# Mutating an antibody Fv against an ATP-binding protein

The starting design is an antibody Fv that rests four of its loops on a patch of helix, strand and loop in an ATP-binding protein. The structures here are predictions, and every effect on binding is computed from them rather than measured.

Target, possibly a single domain of the protein: MEHTPAVVRDGRETRERTAPDPPPPLVLNYPAGDVVVISGLPGSGKSTLIRRAVPDGVGRIDSQTVRDRWDAGVAGRLLPYAAYRPLVRVAHYLGLLRALRTGRSLVVHDCGVLPWVRGWIAWSVRRGGRGMHLVVLDVPPGTALDGQAARGRTVSRYAFARHRRAVGRLLAAAADGRTRFPVTVLDRGAADRVRAVRFE

Starting design: VH: QVQLVQSGAEVKKPGSSVKVSCKASGYTFTKHALSWVRQAPGQGLEYLGYIQPNIDYTNYNDKFKGRVTITADKSTSTAYMELSSLRSEDTAVYYCARNNDLSIRNPFAVWGQGTMVTVSS VL: DVVMTQSPLSLPVTLGQPASISCRSSQSLEYSPGLNALYWFQQRPGQSPRRLIYKASKRDSGVPDRFSGSGSGTDFTLKISRVEAEDVGVYYCMQSYQSPLTFGQGTKLEIK

Predicted complex (target, then binder):
């Protein structure tokens, strides 16, 4: 039995602290004018990925952005959120409708979006000769809950359970080939490495 | 029919490296993750890592981080696992296995035939 | 890392009788309500492993219905209702709740 000893550098024969090259960044490429829907559990890192990776020229559709605007406005100062929630939803879907009609590249934040909305987006873009793509952040529920806690925001147990069921069904459908559009699945590590979402 | 065909048995000396290939057929290579698992003689199964060929993303078991490299060639539908700094305890049958999705949620549905790697002087 | 513990490690069974293999994880494997990231594999002598059960209770295509999986959370069971000669081999449970994917020690099923 023959064993070649490691070459000694820096006076330590078994140094384990020599850093490997960092893993290359991930770039997600899509045709110009296509629509990307990003789905996953609350706390899975969807908003962080969008902020980090989506270029300024791409339309971003997120119901939280609409809500934040209403919260900061007259309605939010005078009323509890429950009183204007239906208006926030209407504003969000009208914004989505308008964005879809422009034909520009879009990224849509899917915070538990109903399946019929995804179907409607897919139908709309197909009529315009465009494609729809789905990106699912597949993060363990414990990790998603930790992410919510780290940001100081939590959803109710019931709401989180509903999101778990919806994401679980979506992942199962993608695994069975039952989706009508391409799906990319990212775990936490893959999502953290995505540096750009390009439309070319 | 989904098939995973691995390269042949190898005998290696300690300190060297080995690269095992896994040729996939019968499915769209970029729609499924490919994983690597090993089994020492008379022992249980041990996970090494996987690759998502569509985005070239790899995830490794920390036990082997720094020694294992998993790659894929989309043009030939072939995945590779390279293990460096071999030791006698790395003697094992190395399997590739296909997940039924791009993640770890439907793992190891189809297995290759295995590649025996023997590390001895 | 999630530790998977199988019991028993050796299981001699009389032909035609039932067999039961237990698997316990160090943490819950419930990924989604009703969905557990737990899998059962069979390895016959001299062969590659074969997946029998996925998501704790679903049989893969071509797996005889005498095999069934049950359990949730941290405790799981593989049952064989009537053991046949071809069932000889080693059975592994495995979790995919999080990386690294980890296997139980294996249960060697033998005919008495």
């Amino acid at each position: 039995m023959e064993h070649t000893p490691a070459v000694v550098r820096d006076g330590r024969e078994t140094r384990e602290r020599t850093a490997p090259d960092p893993p290359p960044p991930l770039v997600l490429n899509y045709p110009a004018g296509d629509v990307v829907v990003i789905s996953g559990l609350p706390g899975s890192g969807k908003s962080t990925l969008i902020r980090r990776a989506v270029p300024d020229g791409v339309g971003r559709i997120d119901s939280q952005t609409v809500r934040d605007r209403w919260d900061a406005g007259v309605a939010g100062r005078l009323l509890p959120y429950a009183a204007y929630r239906p208006l926030v939803r209407v504003a969000h879907y009208l914004g989505l409708l308008r964005a879809l009609r422009t034909g520009r590249s879009l990224v849509v934040h899917d915070c538990g979006v109903l399946p019929w909305v995804r179907g409607w987006i897919a139908w709309s873009v197909r009529r315009g000769g465009r494609g729809m793509h789905l990106v699912v952040l597949d993060v363990p529920p414990g990790t998603a809950l930790d992410g919510q806690a780290a940001r100081g925001r939590t959803v109710s147990r019931y709401a989180f359970a509903r999101h778990r069921r919806a994401v679980g069904r979506l992942l199962a459908a993608a695994a069975d080939g039952r989706t009508r559009f391409p799906v990319t699945v990212l775990d936490r590590g893959a999502a953290d490495r995505v540096r750009a979402v390009r439309f070319e | 029919q989904v098939q995973l065909v691995q390269s042949g048995a190898e005998v290696k000396k300690p300190g060297s490296s080995v690269k095992v290939s896994c040729k996939a057929s019968g499915y769209t290579f970029t729609k499924h993750a490919l994983s690597w698992v090993r089994q020492a003689p008379g022992q249980g199964l041990e996970y090494l890592g996987y690759i998502q060929p569509n985005i070239d993303y790899t995830n490794y078991n920390d036990k082997f981080k720094g020694r294992v490299t998993i790659t894929a060639d989309k043009s030939t539908s072939t995945a590779y696992m390279e293990l460096s700094s071999l030791r006698s305890e790395d003697t094992a049958v190395y399997y590739c296995a296909r997940n039924n999705d791009l993640s770890i949620r439907n793992p190891f549905a189809v297995w290759g035939q295995g590649t025996m790697v023997t590390v001895s002087s | 890392d999630v530790v998977m513990t199988q019991s028993p490690l050796s299981l001699p069974v009389t032909l035609g009788q039932p067999a039961s293999i237990s698997c316990r994880s160090s943490q819950s494997l419930e990924y989604s309500p009703g969905l557990n990231a737990l899998y059962w594999f069979q390895q016959r002598p001299g062969q590659s492993p074969r997946r029998l059960i996925y998501k704790a209770s679903k049989r893969d295509s071509g797996v005889p219905d005498r095999f069934s999986g049950s359990g949730s959370g941290t405790d799981f069971t593989l049952k064989i209702s009537r053991v046949e000669a071809e069932d000889v081999g080693v059975y592994y449970c495995m979790q995919s709740y999080q990386s690294p994917l980890t296997f139980g020690q294996g249960t060697k099923l033998e005919i008495k």

Numbering runs sequentially along each chain. Antibody residues are marked VH or VL.

In CDR-H2, VH Y50 and Y57 hydrogen bond to target D187, and VH Q52 to the backbone of target V185. CDR-H3 meets target A175, V185 and D138. CDR-L1 gathers around target R164, while CDR-L3 lies against target P140 and P141. Each mutant is compared with the current lead, initially this design.

## VL Y97M

VL Y97M sharply reduces predicted binding. This CDR-L3 tyrosine rests on target P140 and P141 and hydrogen bonds to the backbone of target G142. Methionine offers neither a flat ring for the prolines nor a hydroxyl. That may explain the loss, though the mutant cannot be placed reliably on the target.

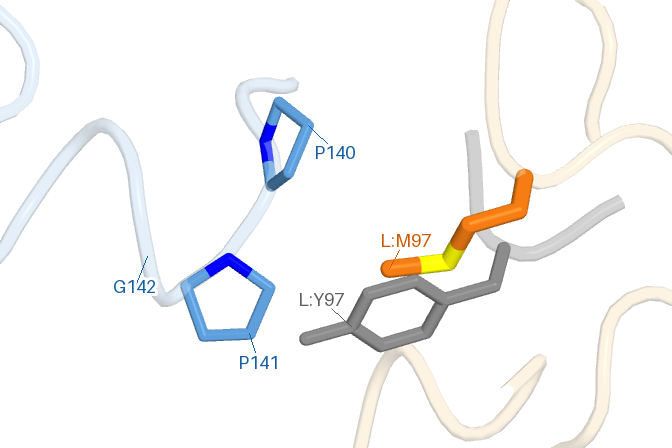
VL Y97M beside target P140, P141 and G142, with the old side chain gray, the new one orange and target residues blue. In every panel, a dashed line is a polar contact in that particular model; the text goes by what most predictions agree on, which may be fewer bonds.

## VH Y57Q with VL Y97L

Predicted binding falls steeply when VH Y57Q and VL Y97L are combined. Besides bonding to target D187, VH Y57 lies across target L26, G189, A190 and R193. The mutant gives up aromatic rings at two separate patches, and no dependable pose emerges. This pair alone cannot show how much each mutation costs.

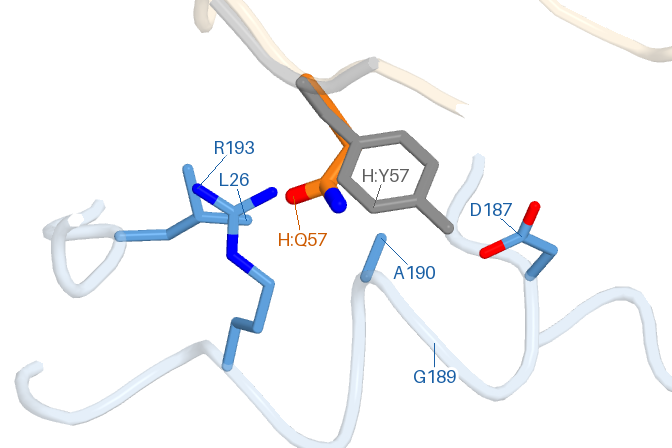
VH Y57Q overlaid on the current lead's pose, with target L26, D187, G189, A190 and R193.

## VH N100I

With VH N100I in CDR-H3, predicted binding is greatly reduced. The asparagine only grazes target A175, and the isoleucine's placement is uncertain, so direct contacts do not explain the drop. Perhaps the asparagine supports a loop shape that a branched, nonpolar residue disturbs.

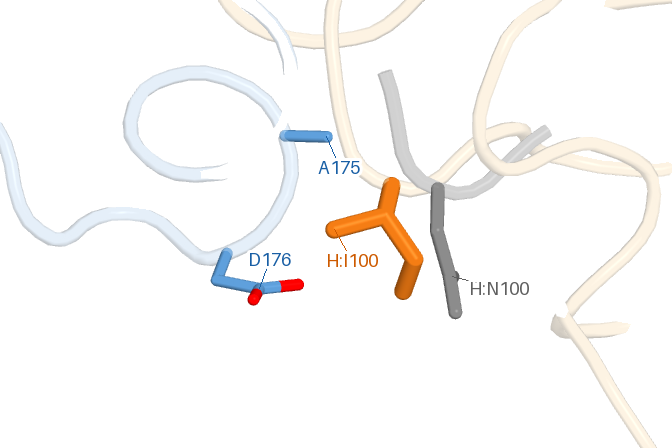
VH N100I near target A175 and D176.

## VH Y57F

VH Y57F causes a large fall in predicted binding, leaving no trustworthy model of the complex. Phenylalanine keeps the ring but lacks the hydroxyl that bonds to target D187. The likely lesson is that this site needs a polar tip as well as a packing surface.

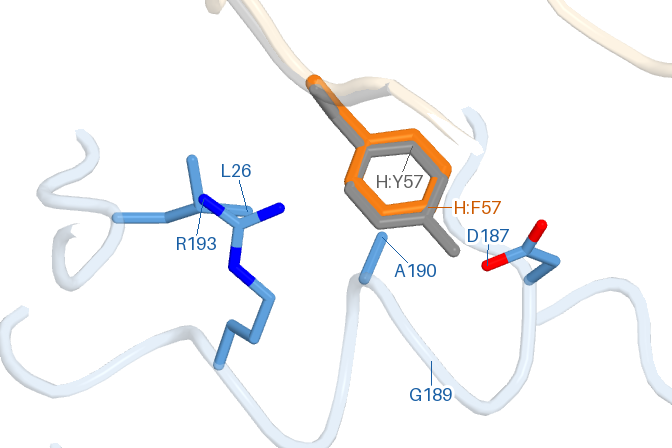
VH Y57F superimposed on the current lead's pose, among target L26, D187, A190 and R193.

## VH Y57Q

On its own, VH Y57Q strongly reduces predicted binding, so the earlier double mutant did not need its VL mutation to fare poorly. Glutamine can donate a hydrogen bond, but it probably cannot reproduce tyrosine's reach to target D187 or its broad cover of the surrounding residues. Its own contacts remain unresolved.

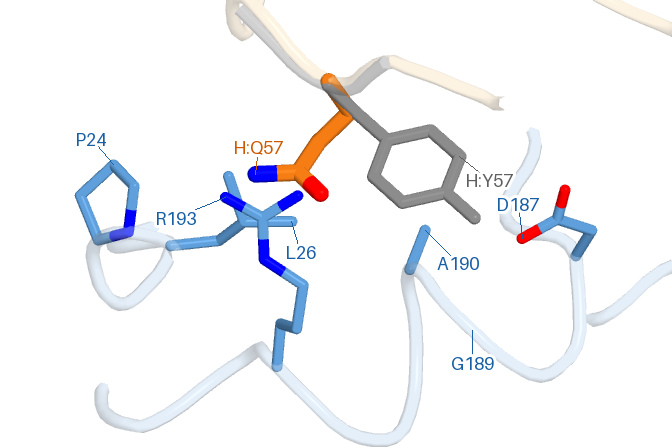
VH Y57Q laid onto the current lead's pose, near target P24, L26, D187 and R193.

## VH R105D

Predicted binding is far lower with VH R105D. The CDR-H3 arginine leans on target D138 and forms a salt bridge with it. The mutant has no reliable pose, but a short, negative aspartate would be expected to lose that pairing and could repel the target's acid.

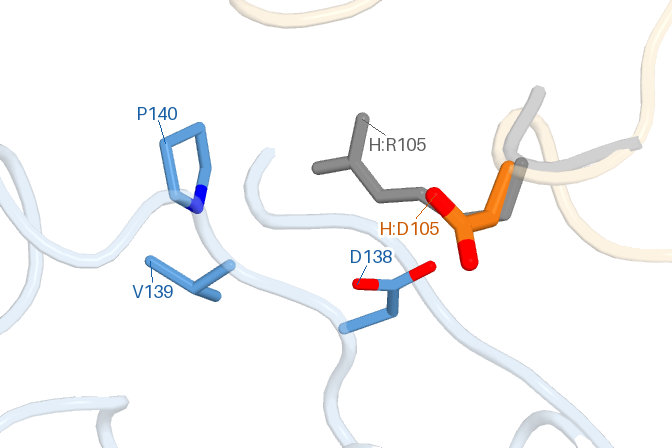
VH R105D overlaid on the current lead's pose, beside target D138, V139 and P140.

## VL Y97V

VL Y97V reduces predicted binding by a wide margin, and the modelled arrangement becomes uncertain. Valine is probably too short to cover target P140 and P141, and its side chain cannot bond to target G142. Together with methionine, it suggests that hydrophobicity alone is insufficient here.

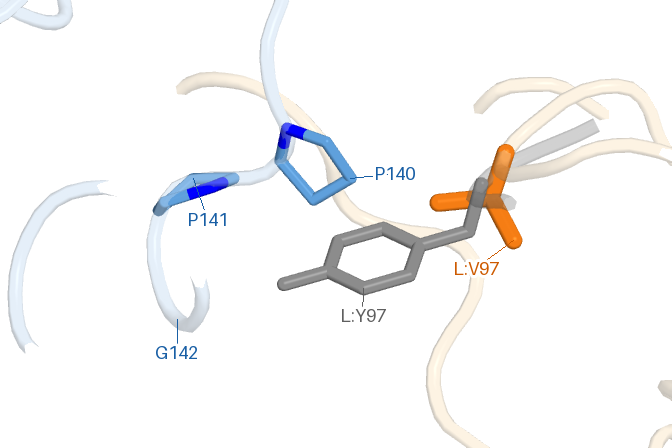
VL Y97V next to target P140, P141 and G142.

## VH Y57E

A large reduction in predicted binding follows VH Y57E. Glutamate removes the ring and would bring a negative charge toward target D187, where tyrosine supplies a hydrogen bond. Either could hurt, and without a credible pose the two cannot be separated.

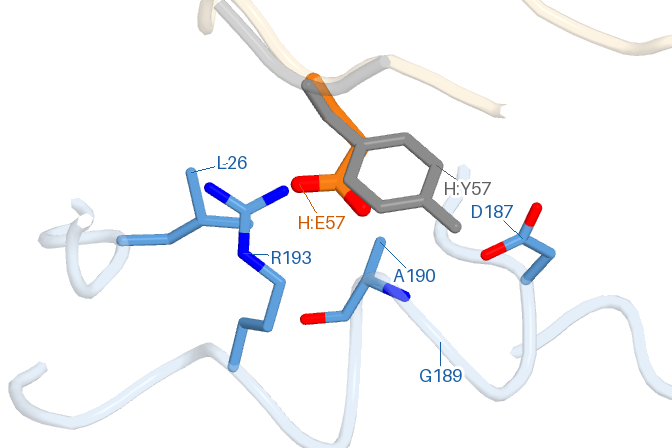
VH Y57E placed on the current lead's pose, with target L26, D187, A190 and R193.

## VH D101I

VH D101I improves predicted binding and becomes the current lead. The CDR-H3 aspartate packs only against target A175, whereas isoleucine also reaches target L171, A174 and V185. This nonpolar patch plausibly suits a hydrocarbon better than a charge that must shed water to approach it.

Other contacts shift too. VH N106 settles against target A175, while VL Y31 loses its packing with target P141 and VL Y97 loses its hydrogen bond to target G142.

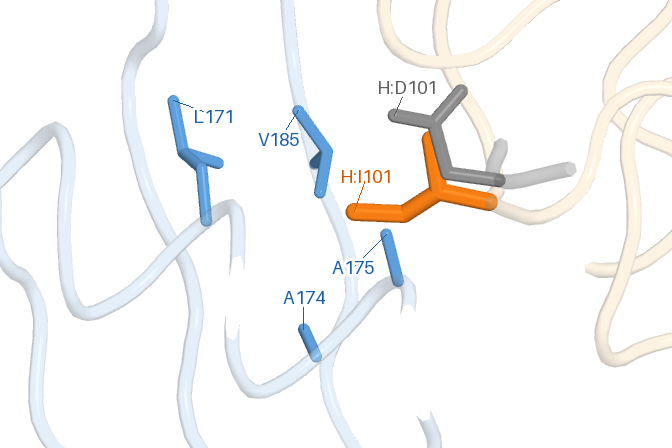
VH D101I among target L171, A174, A175 and V185.

## VH Y57F on the D101I background

Added to the current lead, VH Y57F cuts predicted binding severely. The tyrosine here bonds to both target D187 and the backbone of target A190. Phenylalanine's side chain can do neither, and again the complex cannot be modelled with confidence. The gain in CDR-H3 evidently does not make the hydroxyl dispensable.

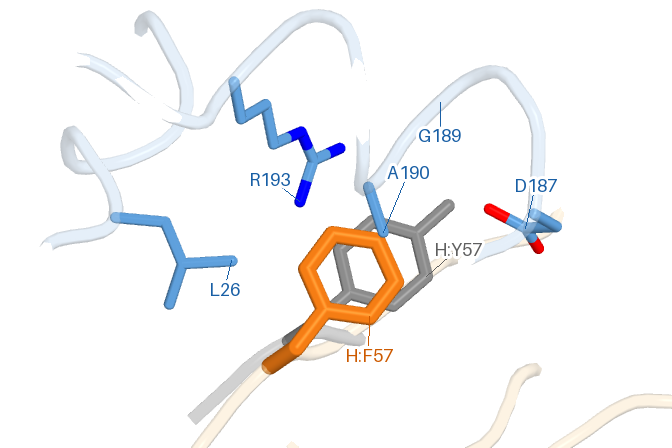
VH Y57F with target L26, D187, G189, A190 and R193.

## VH T58A

Predicted binding improves with VH T58A, which joins VH D101I in the current lead. The CDR-H2 threonine merely brushes target R193, and alanine makes no consistent target contact, so contacts do not account for the gain. An effect on how neighbouring VH Y57 sits is one possibility.

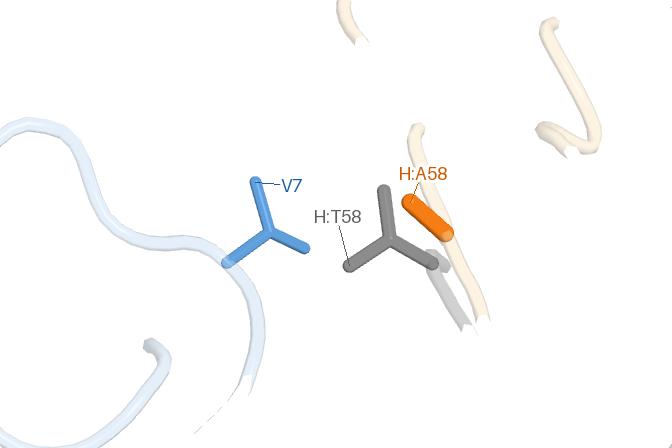
VH T58A, shown with target V7.

## VH Y57L

VH Y57L leaves predicted binding much reduced and the pose in doubt. Leucine is hydrophobic, but it lacks the flat ring that spans the patch around target L26 and the hydroxyl for target D187 and A190. Every replacement tried here points to a need for the whole tyrosine.

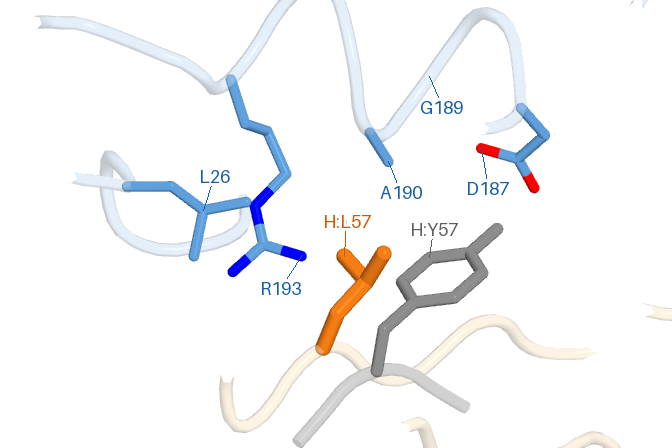
VH Y57L beside target L26, D187, G189, A190 and R193.

## VL S32R

VL S32R reduces predicted binding, though less drastically. The CDR-L1 serine hydrogen bonds to the backbone of target R164. Arginine trades that bond for packing against target G168 and R169, and VL L35 loses its contact with target G168. A long, positive side chain seems poorly suited to this arginine-rich helix.

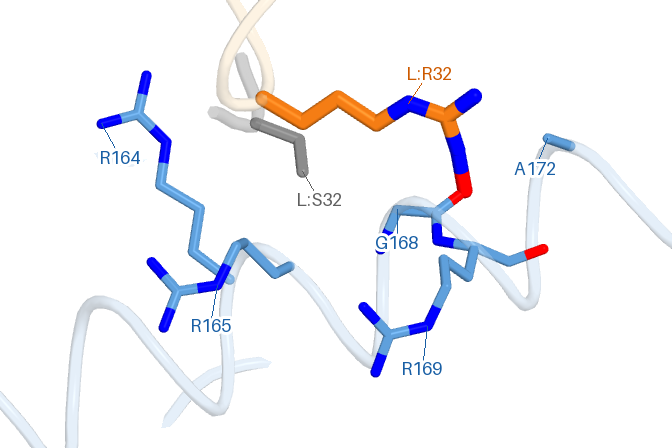
VL S32R alongside target R164, R165, G168, R169 and A172.

## VH I101A with VH L102N

Together, VH I101A and L102N improve predicted binding, and both are kept. Alanine retains only the contact with target A175. At VH 102, leucine skims target V183 and V185, and asparagine skims just the latter.

Further along CDR-H3, VH N106 exchanges its packing against target A175 for hydrogen bonds to that residue's backbone and to target D176. VL S32 gains contact with target G168, while VH R105 loses packing against target D138 but keeps the salt bridge. The gain may come from the loop settling differently, though neither mutation can be credited alone.

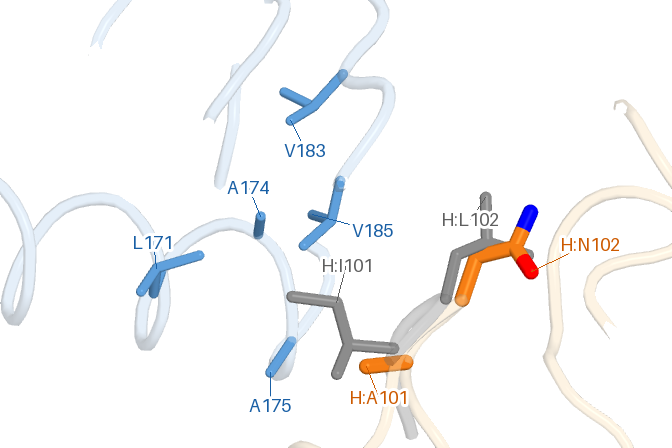
VH I101A and L102N with target L171, A174, A175, V183 and V185.

## The final design: VH T58A, D101A and L102N

The last mutant is the best overall, with predicted binding greatly improved over the start and a confidently modelled interface. It carries three VH mutations and an unchanged VL.

Final design: VH: QVQLVQSGAEVKKPGSSVKVSCKASGYTFTKHALSWVRQAPGQGLEYLGYIQPNIDYANYNDKFKGRVTITADKSTSTAYMELSSLRSEDTAVYYCARNNANSIRNPFAVWGQGTMVTVSS VL: DVVMTQSPLSLPVTLGQPASISCRSSQSLEYSPGLNALYWFQQRPGQSPRRLIYKASKRDSGVPDRFSGSGSGTDFTLKISRVEAEDVGVYYCMQSYQSPLTFGQGTKLEIK

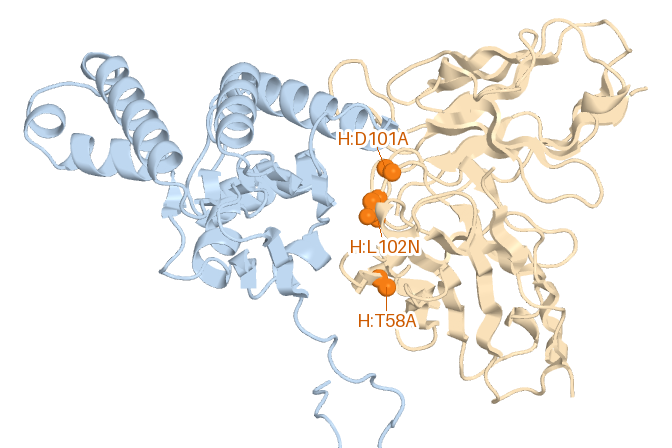
The final complex, with the target pale blue, the antibody pale orange and side chains that differ from the start as orange spheres.

## What this target wants from a binder

The predictions favor three anchors: tyrosine at VH 57 for the patch around target D187, tyrosine at VL 97 against target P140 and P141, and arginine at VH 105 opposite target D138. In the final model, VH Y50 and N59 also bond to target D187, and VH N106 and VL K55 engage target D176, although no mutant tests these positions.

At VH 101, facing target A175, the better designs carry a nonpolar residue, which need not be large: alanine works when paired with asparagine at VH 102. The predictions also prefer alanine at VH 58 and a small hydrogen-bonding serine at VL 32. They argue against replacing either anchor tyrosine, placing acids opposite target D138 or D187, putting arginine at VL 32, or swapping VH N100 for isoleucine, however slight its contact looks.